# Fitting a minibinder to methylaspartate mutase

The target is a Marinobacter methylaspartate mutase, or possibly one domain of it: MKKTCSKTVILGVAESDAHVVANKLIEARLEASGYEVVNLGACTPLSEFGQAYENHPESVAILIGTLNGHALQDLSDLLWMKQKFAVNCPVIVGGKLGLSPGKAQRVGQTLLNRGVDALINDIEDVLSYIQQGQYGLAKTG

The starting binder is a 64-residue miniprotein: SSEEYVKRRIKELEEEAKREGRDWSKVQDEVNEFFALIIADGNPETAKEDIDALIKYVRFLLAQ

Computed backbone of the complex, before any changes:
């Protein structure tokens, strides 16, 4: 009926991770900001993120949470997933990457090398990141 | 316990909202729902982070 320009975000928790609280809080905050959220829930394999993007190619971000310390395993095929499903939006990962700062830093760098576009733990910073990307695409001076 | 910690943090937030003249009834159902999720998760290592995130979200809702 009336056209509404909505922004779609794909959201889920990495395949080996069953933590749902942060997932639901992030969904609620995104919806409060006017985003349409495709929430895949906990224990989501990369292929499901890819299929969700295929079904929602207008998506402006894919958000993947990981709290259980298994991010490298769960996200090992990210470059393949992005290629197979022609993912054009940023993939943002947040959560707990390791028990120590040193391990968390090494895991984070490996994830960035494997196709993660940003590591962001605070949903307010995620919102800013998404909005800045869209603002930059509109090319303002 | 994690449950007692989470309950205390929520009670403190409710008292803060009352002092600021905010309408707690607008968020009660969401607070109850997320409290139940945090307790069902049962993971003390993430409970602190989960309640911190819930508090931020509830403050956002109350400021609307």
């Amino acid at each position: 009926m009336k056209k509404t320009c909505s922004k779609t975000v794909i959201l889920g928790v990495a395949e080996s991770d069953a933590h749902v609280v942060a997932n639901k809080l992030i969904e609620a905050r995104l919806e409060a900001s006017g985003y349409e959220v495709v929430n895949l829930g906990a224990c989501t394999p990369l292929s499901e993120f890819g299929q969700a993007y295929e079904n929602h190619p207008e998506s402006v971000a894919i958000l993947i949470g990981t709290l259980n310390g298994h991010a490298l395993q769960d996200l090992s095929d990210l470059l393949w997933m992005k290629q197979k499903f022609a993912v054009n939006c940023p993939v943002i990962v947040g959560g707990k990457l390791g028990l120590s700062p040193g391990k968390a830093q090494r895991v984070g760098q490996t994830l960035l090398n494997r196709g993660v576009d940003a590591l962001i733990n605070d949903i307010e910073d995620v919102l800013s990141y998404i909005q800045q990307g869209q603002y930059g695409l509109a090319k303002t001076g | 316990s994690s449950e007692e910690y989470v309950k205390r943090r929520i009670k403190e937030l409710e008292e803060e909202a009352k002092r600021e003249g905010r309408d707690w009834s607008k968020v009660q159902d969401e607070v109850n729902e997320f409290f139940a999720l945090i307790i069902a998760d049962g993971n003390p290592e993430t409970a602190k982070e989960d309640i911190d995130a819930l508090i931020k979200y509830v403050r956002f809702l109350l400021a609307q």

The target's site combines helical residues (Val21, Ala22, Lys24, Leu25, Ile26, Ala28, Arg29, Ala32 and Ser33) with loop residues His19, Lys96 and Asp122. The binder meets it mainly through its second and third helices. All structures and outcomes here are computed, and none has been measured.

Each candidate mutates the binder and is compared with the working design, the best so far.

## 1. Aspartate 50 to phenylalanine, valine 58 to alanine

Both positions lie in helix 3. Asp50 rests against the target's Val21, while Val58 makes no steady target contact. The pair is predicted to destabilize the complex. No reliable binding arrangement emerges, and either mutation could be responsible.

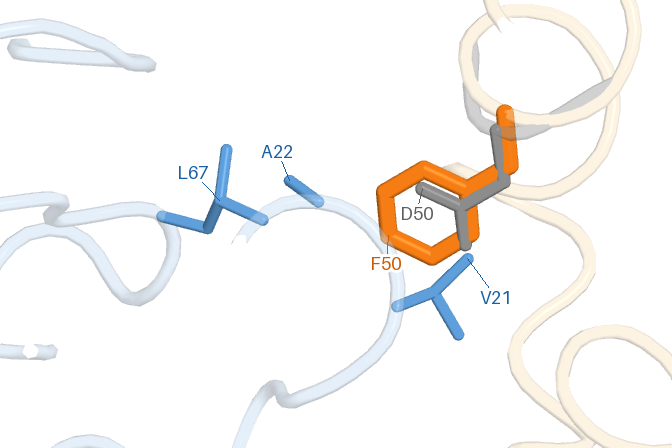
Aspartate 50 to phenylalanine near target Val21, Ala22 and Leu67, with the old side chain gray, the new one orange and target residues blue. Here and below, any dashes link polar atoms that lie close in one sampled model; the text goes by what most predictions agree on, which may be fewer bonds.

## 2. Aspartate 50 to phenylalanine

Here Asp50, beside the target's Val21, changes alone. This too is predicted to destabilize the complex, with the binder's placement uncertain. A ring might seem a natural partner for valine, but the position may need something shorter.

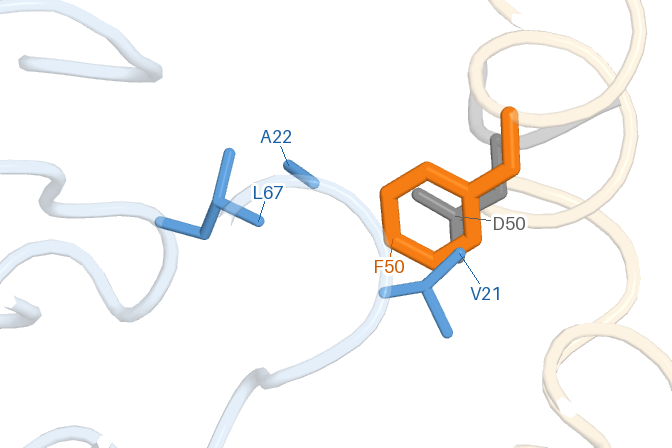
Aspartate 50 to phenylalanine, with target Val21, Ala22 and Leu67.

## 3. Leucine 54 to tryptophan

Leu54, in helix 3, makes a hydrophobic contact with the target's Leu25. Tryptophan is predicted to destabilize the complex greatly. The model finds no dependable fit, perhaps because the double ring needs more room than leucine leaves.

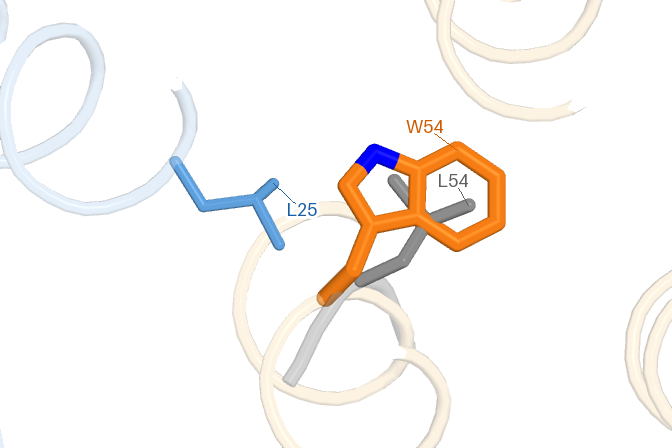
Leucine 54 to tryptophan, overlaid on the earlier design's pose, with target Leu25.

## 4. Leucine 54 to arginine

The same partner of target Leu25 becomes long and positively charged. A large destabilization is predicted, and the arrangement is unresolved. Arginine probably matches leucine's space poorly, and burying its charge would add a cost.

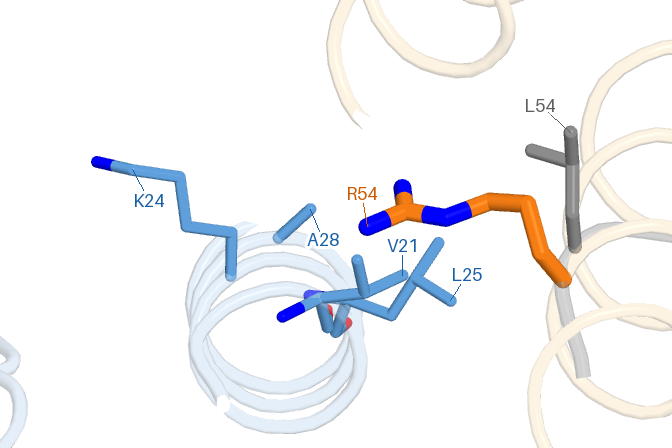
Leucine 54 to arginine, overlaid on the earlier design's pose, with target Val21, Lys24, Leu25 and Ala28.

## 5. Glutamate 45 to serine, aspartate 50 to glutamate

In helix 3, Glu45 only grazes the target's Lys96, and Asp50 lies against its Val21. Together the mutations are predicted to destabilize the complex strongly, leaving no trustworthy geometry. Glutamate keeps the charge at position 50 but adds length, which may matter, though the serine could also be at fault.

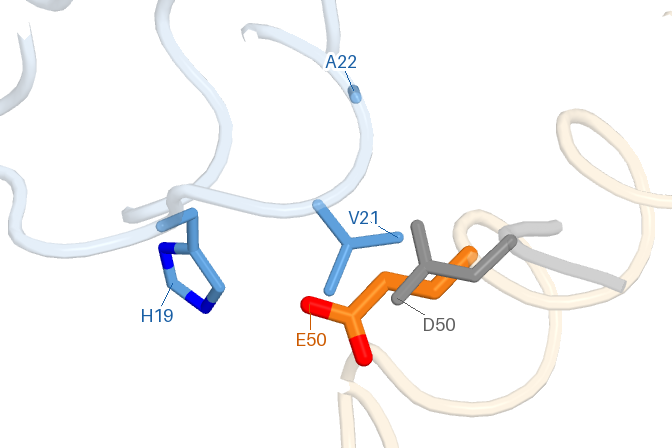
Aspartate 50 to glutamate, with target His19, Val21 and Ala22.

## 6. Glutamate 49 to glycine, leucine 54 to methionine

Glu49, in helix 3, forms a salt bridge with the target's Lys96, while Leu54 meets its Leu25. The prediction is a less stable complex, without a well-defined placement. Glycine cannot form the bridge and tends to loosen helices, and methionine lacks leucine's branched shape. Either could contribute.

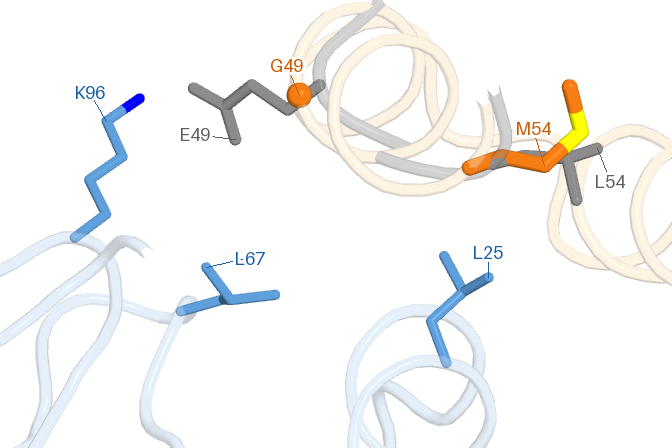
Leucine 54 to methionine and glutamate 49 to glycine, with target Leu25, Leu67 and Lys96.

## 7. Leucine 37 to alanine, asparagine 43 to aspartate

Leu37, in helix 2, leans on the target's Lys24, and the loop residue Asn43 hydrogen-bonds to its His19. This candidate is predicted to destabilize the complex. Its contacts cannot be read reliably, but reduced packing or altered hydrogen bonding is a plausible cause.

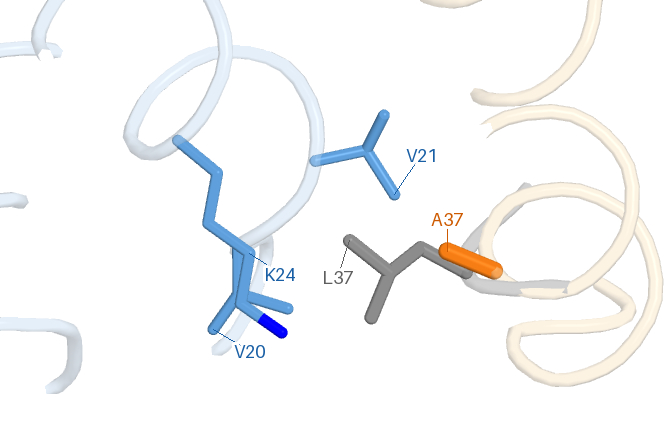
Leucine 37 to alanine, with target Val20, Val21 and Lys24.

## 8. Leucine 54 to tyrosine

An aromatic ring with a hydroxyl replaces the leucine facing target Leu25. The complex is predicted to be far less stable, and again no convincing arrangement appears. Alongside tryptophan and arginine, this suggests a space closely fitted to leucine.

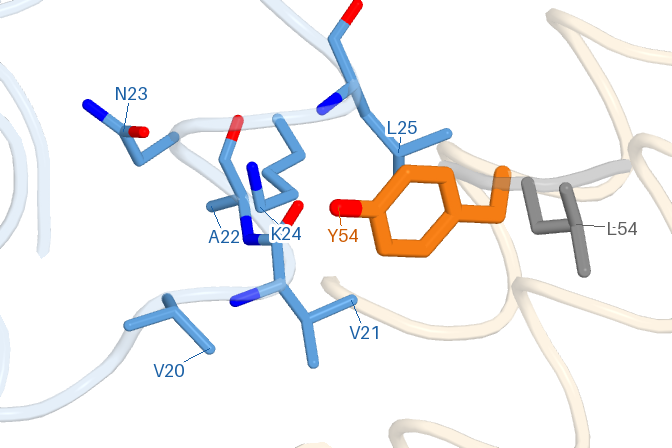
Leucine 54 to tyrosine, overlaid on the earlier design's pose, with target residues Val20 through Leu25.

## 9. Glutamine 28 to glutamate, tyrosine 57 to leucine

Gln28, in helix 2, has no lasting target contact. Tyr57, in helix 3, spans the target's Leu25, Ala28 and Arg29. The pair is predicted to stabilize the complex greatly and becomes the working design.

Glu28 also stays clear of the target, while Leu57 keeps the contacts with target Ala28 and Arg29 but leaves Leu25. In helix 2, the binder's Phe34 adds target Ala28 to its contacts, while Leu37 and Ile38 stop packing against target Lys24 and Val21, respectively. The smaller leucine may let the helices settle more comfortably, although neither mutation is tested alone.

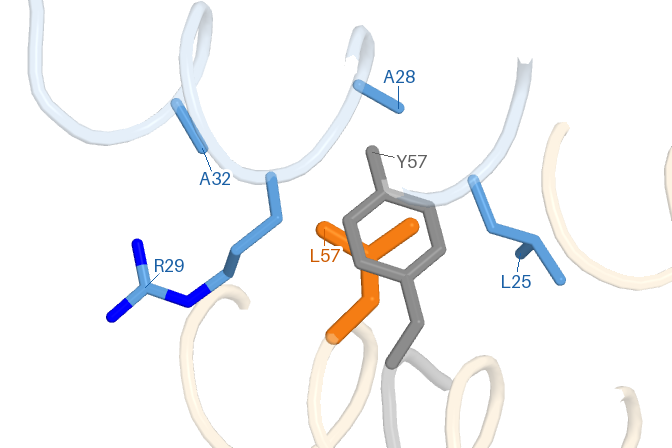
Tyrosine 57 to leucine, with target Leu25, Ala28, Arg29 and Ala32.

## 10. Glutamate 30 to serine, glutamate 49 to arginine

Glu30, in helix 2, brushes the target's Ala28, and Glu49 pairs with its Lys96. These mutations are predicted to destabilize the complex. Ser30 has no steady contact, and Arg49 only skims target Leu67 and Lys96. Trading a salt bridge for neighboring positive charges is a likely cause, though the serine may contribute.

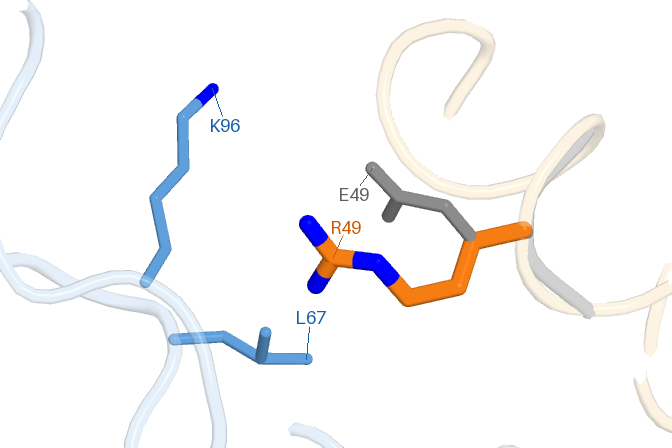
Glutamate 49 to arginine, with target Leu67 and Lys96.

## 11. Leucine 54 to isoleucine, lysine 56 to glycine

Leu54 sits against the target's Leu25, and Lys56, also in helix 3, forms a salt bridge with its Asp122. A severe loss of stability is predicted, with no reliable placement. Isoleucine branches closer to the backbone, while glycine removes the charge and may weaken the helix. Their effects cannot be separated.

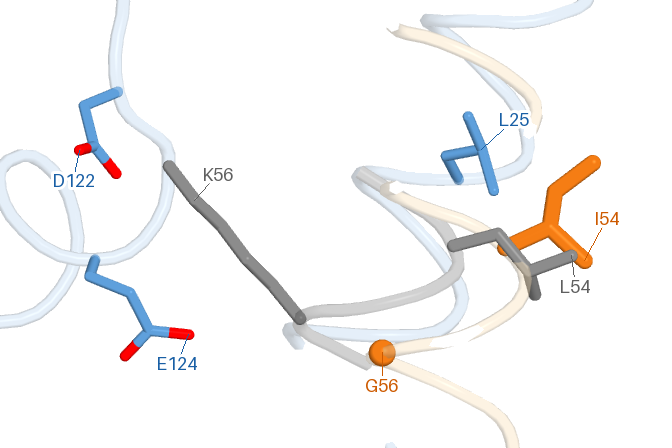
Leucine 54 to isoleucine and lysine 56 to glycine, with target Leu25, Asp122 and Glu124.

## 12. Alanine 53 to methionine

Ala53, in helix 3, touches the target's Leu25 with its methyl group. Methionine is predicted to stabilize the complex, and it joins the working design. Met53 keeps that contact and also reaches target Ala22 and Ile26. Its flexible, nonpolar chain probably fills hydrophobic space that alanine leaves empty.

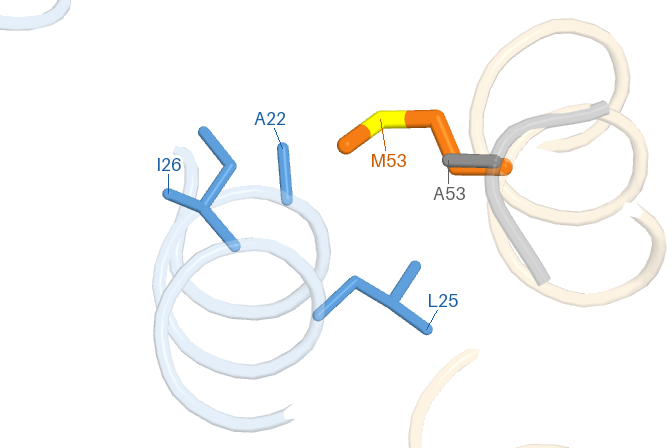
Alanine 53 to methionine, with target Ala22, Leu25 and Ile26.

## 13. Aspartate 50 to phenylalanine

Asp50 still contacts the target's Val21, and this mutation now accompanies Glu28, Met53 and Leu57. It is predicted to destabilize the complex sharply. Phe50 reaches target Val21 and Ala22, but the binder's Phe34 loses target Ala28, and its Asp41 loses target Val21. The ring appears to gain local contact by displacing helix 2.

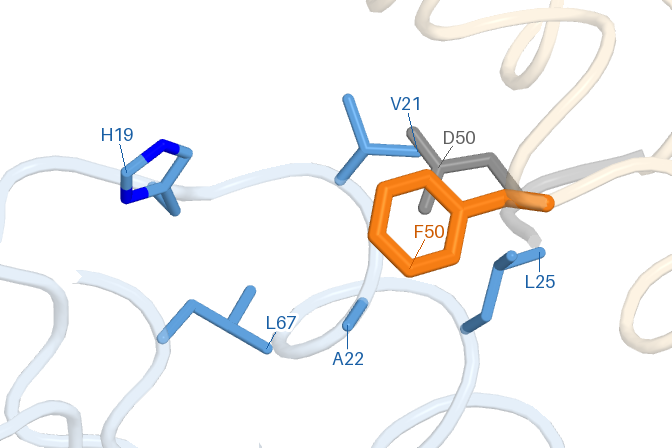
Aspartate 50 to phenylalanine, with target His19, Val21, Ala22, Leu25 and Leu67.

## 14. Aspartate 41 to glutamate

Asp41, in helix 2, lies against the target's Val21. Glutamate is predicted to leave stability about the same, so the working design keeps aspartate. Glu41 makes the same contact, suggesting that the extra length is tolerated but finds nothing useful.

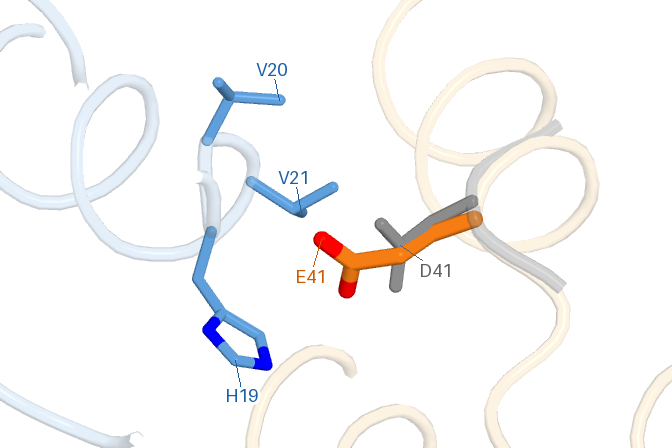
Aspartate 41 to glutamate, with target His19, Val20 and Val21.

## 15. Leucine 37 to phenylalanine

Leu37 now makes only glancing contact with the target's Val21 and Lys24. Phenylalanine is predicted to destabilize the complex greatly. Phe37 does pack against target Lys24, so the contacts do not explain the loss.

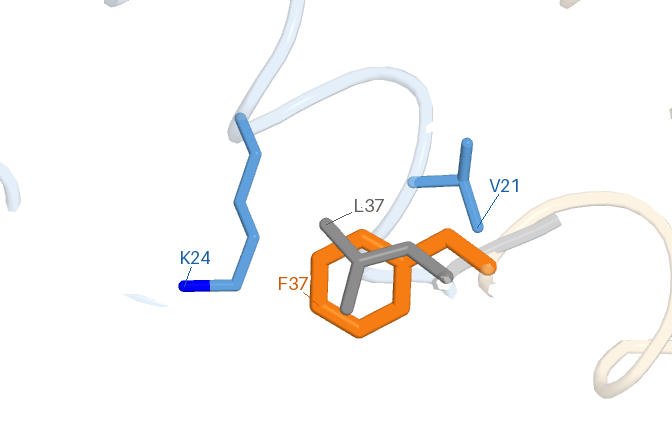
Leucine 37 to phenylalanine, with target Val21 and Lys24.

## 16. Phenylalanine 34 to leucine, leucine 57 to isoleucine

Phe34 covers the target's Lys24, Leu25 and Ala28, and Leu57 meets its Ala28 and Arg29. The predicted complex is much less stable, and its geometry is uncertain. Leucine may cover too little at position 34, or isoleucine's branching may fit poorly at 57.

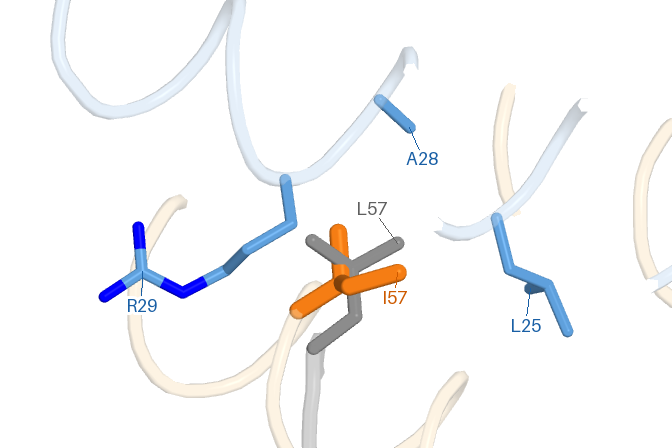
Leucine 57 to isoleucine, with target Leu25, Ala28 and Arg29.

## What this target wants

Candidate 12 is the best overall, carrying glutamine 28 to glutamate, alanine 53 to methionine and tyrosine 57 to leucine. Its interface is confidently modelled, and it is predicted to form a far more stable complex than the starting binder.

Its sequence is: SSEEYVKRRIKELEEEAKREGRDWSKVEDEVNEFFALIIADGNPETAKEDIDMLIKLVRFLLAQ

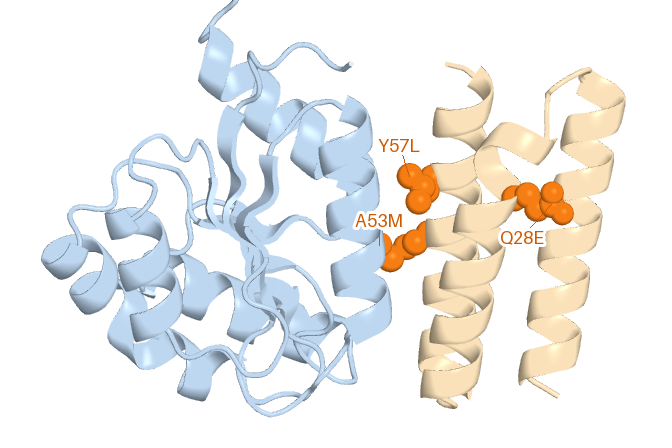
The final complex, with the target pale blue, the binder pale orange and side chains that differ from the start as orange spheres.

The predictions favor closely fitted hydrophobic side chains along the target's helix. The binder's Phe34, Met53 and Leu54 surround target Leu25, with the flexible methionine extending to Ala22 and Ile26. Binder Leu57, introduced together with Glu28, covers target Ala28 and Arg29. Binder Phe60, never varied, continues the surface to target Ala32.

Around this core, the favored design pairs binder Glu49 with target Lys96 and binder Lys56 with target Asp122, though neither bridge is tested alone. Beside target Val21, it keeps a short aspartate at binder position 50, while position 41 accepts aspartate or glutamate.

The predictions argue against phenylalanine at binder positions 37 and 50, against tryptophan, tyrosine or arginine at 54, and more tentatively against removing either salt bridge. Added bulk is favored at position 53, where a small residue appears to leave hydrophobic space unfilled.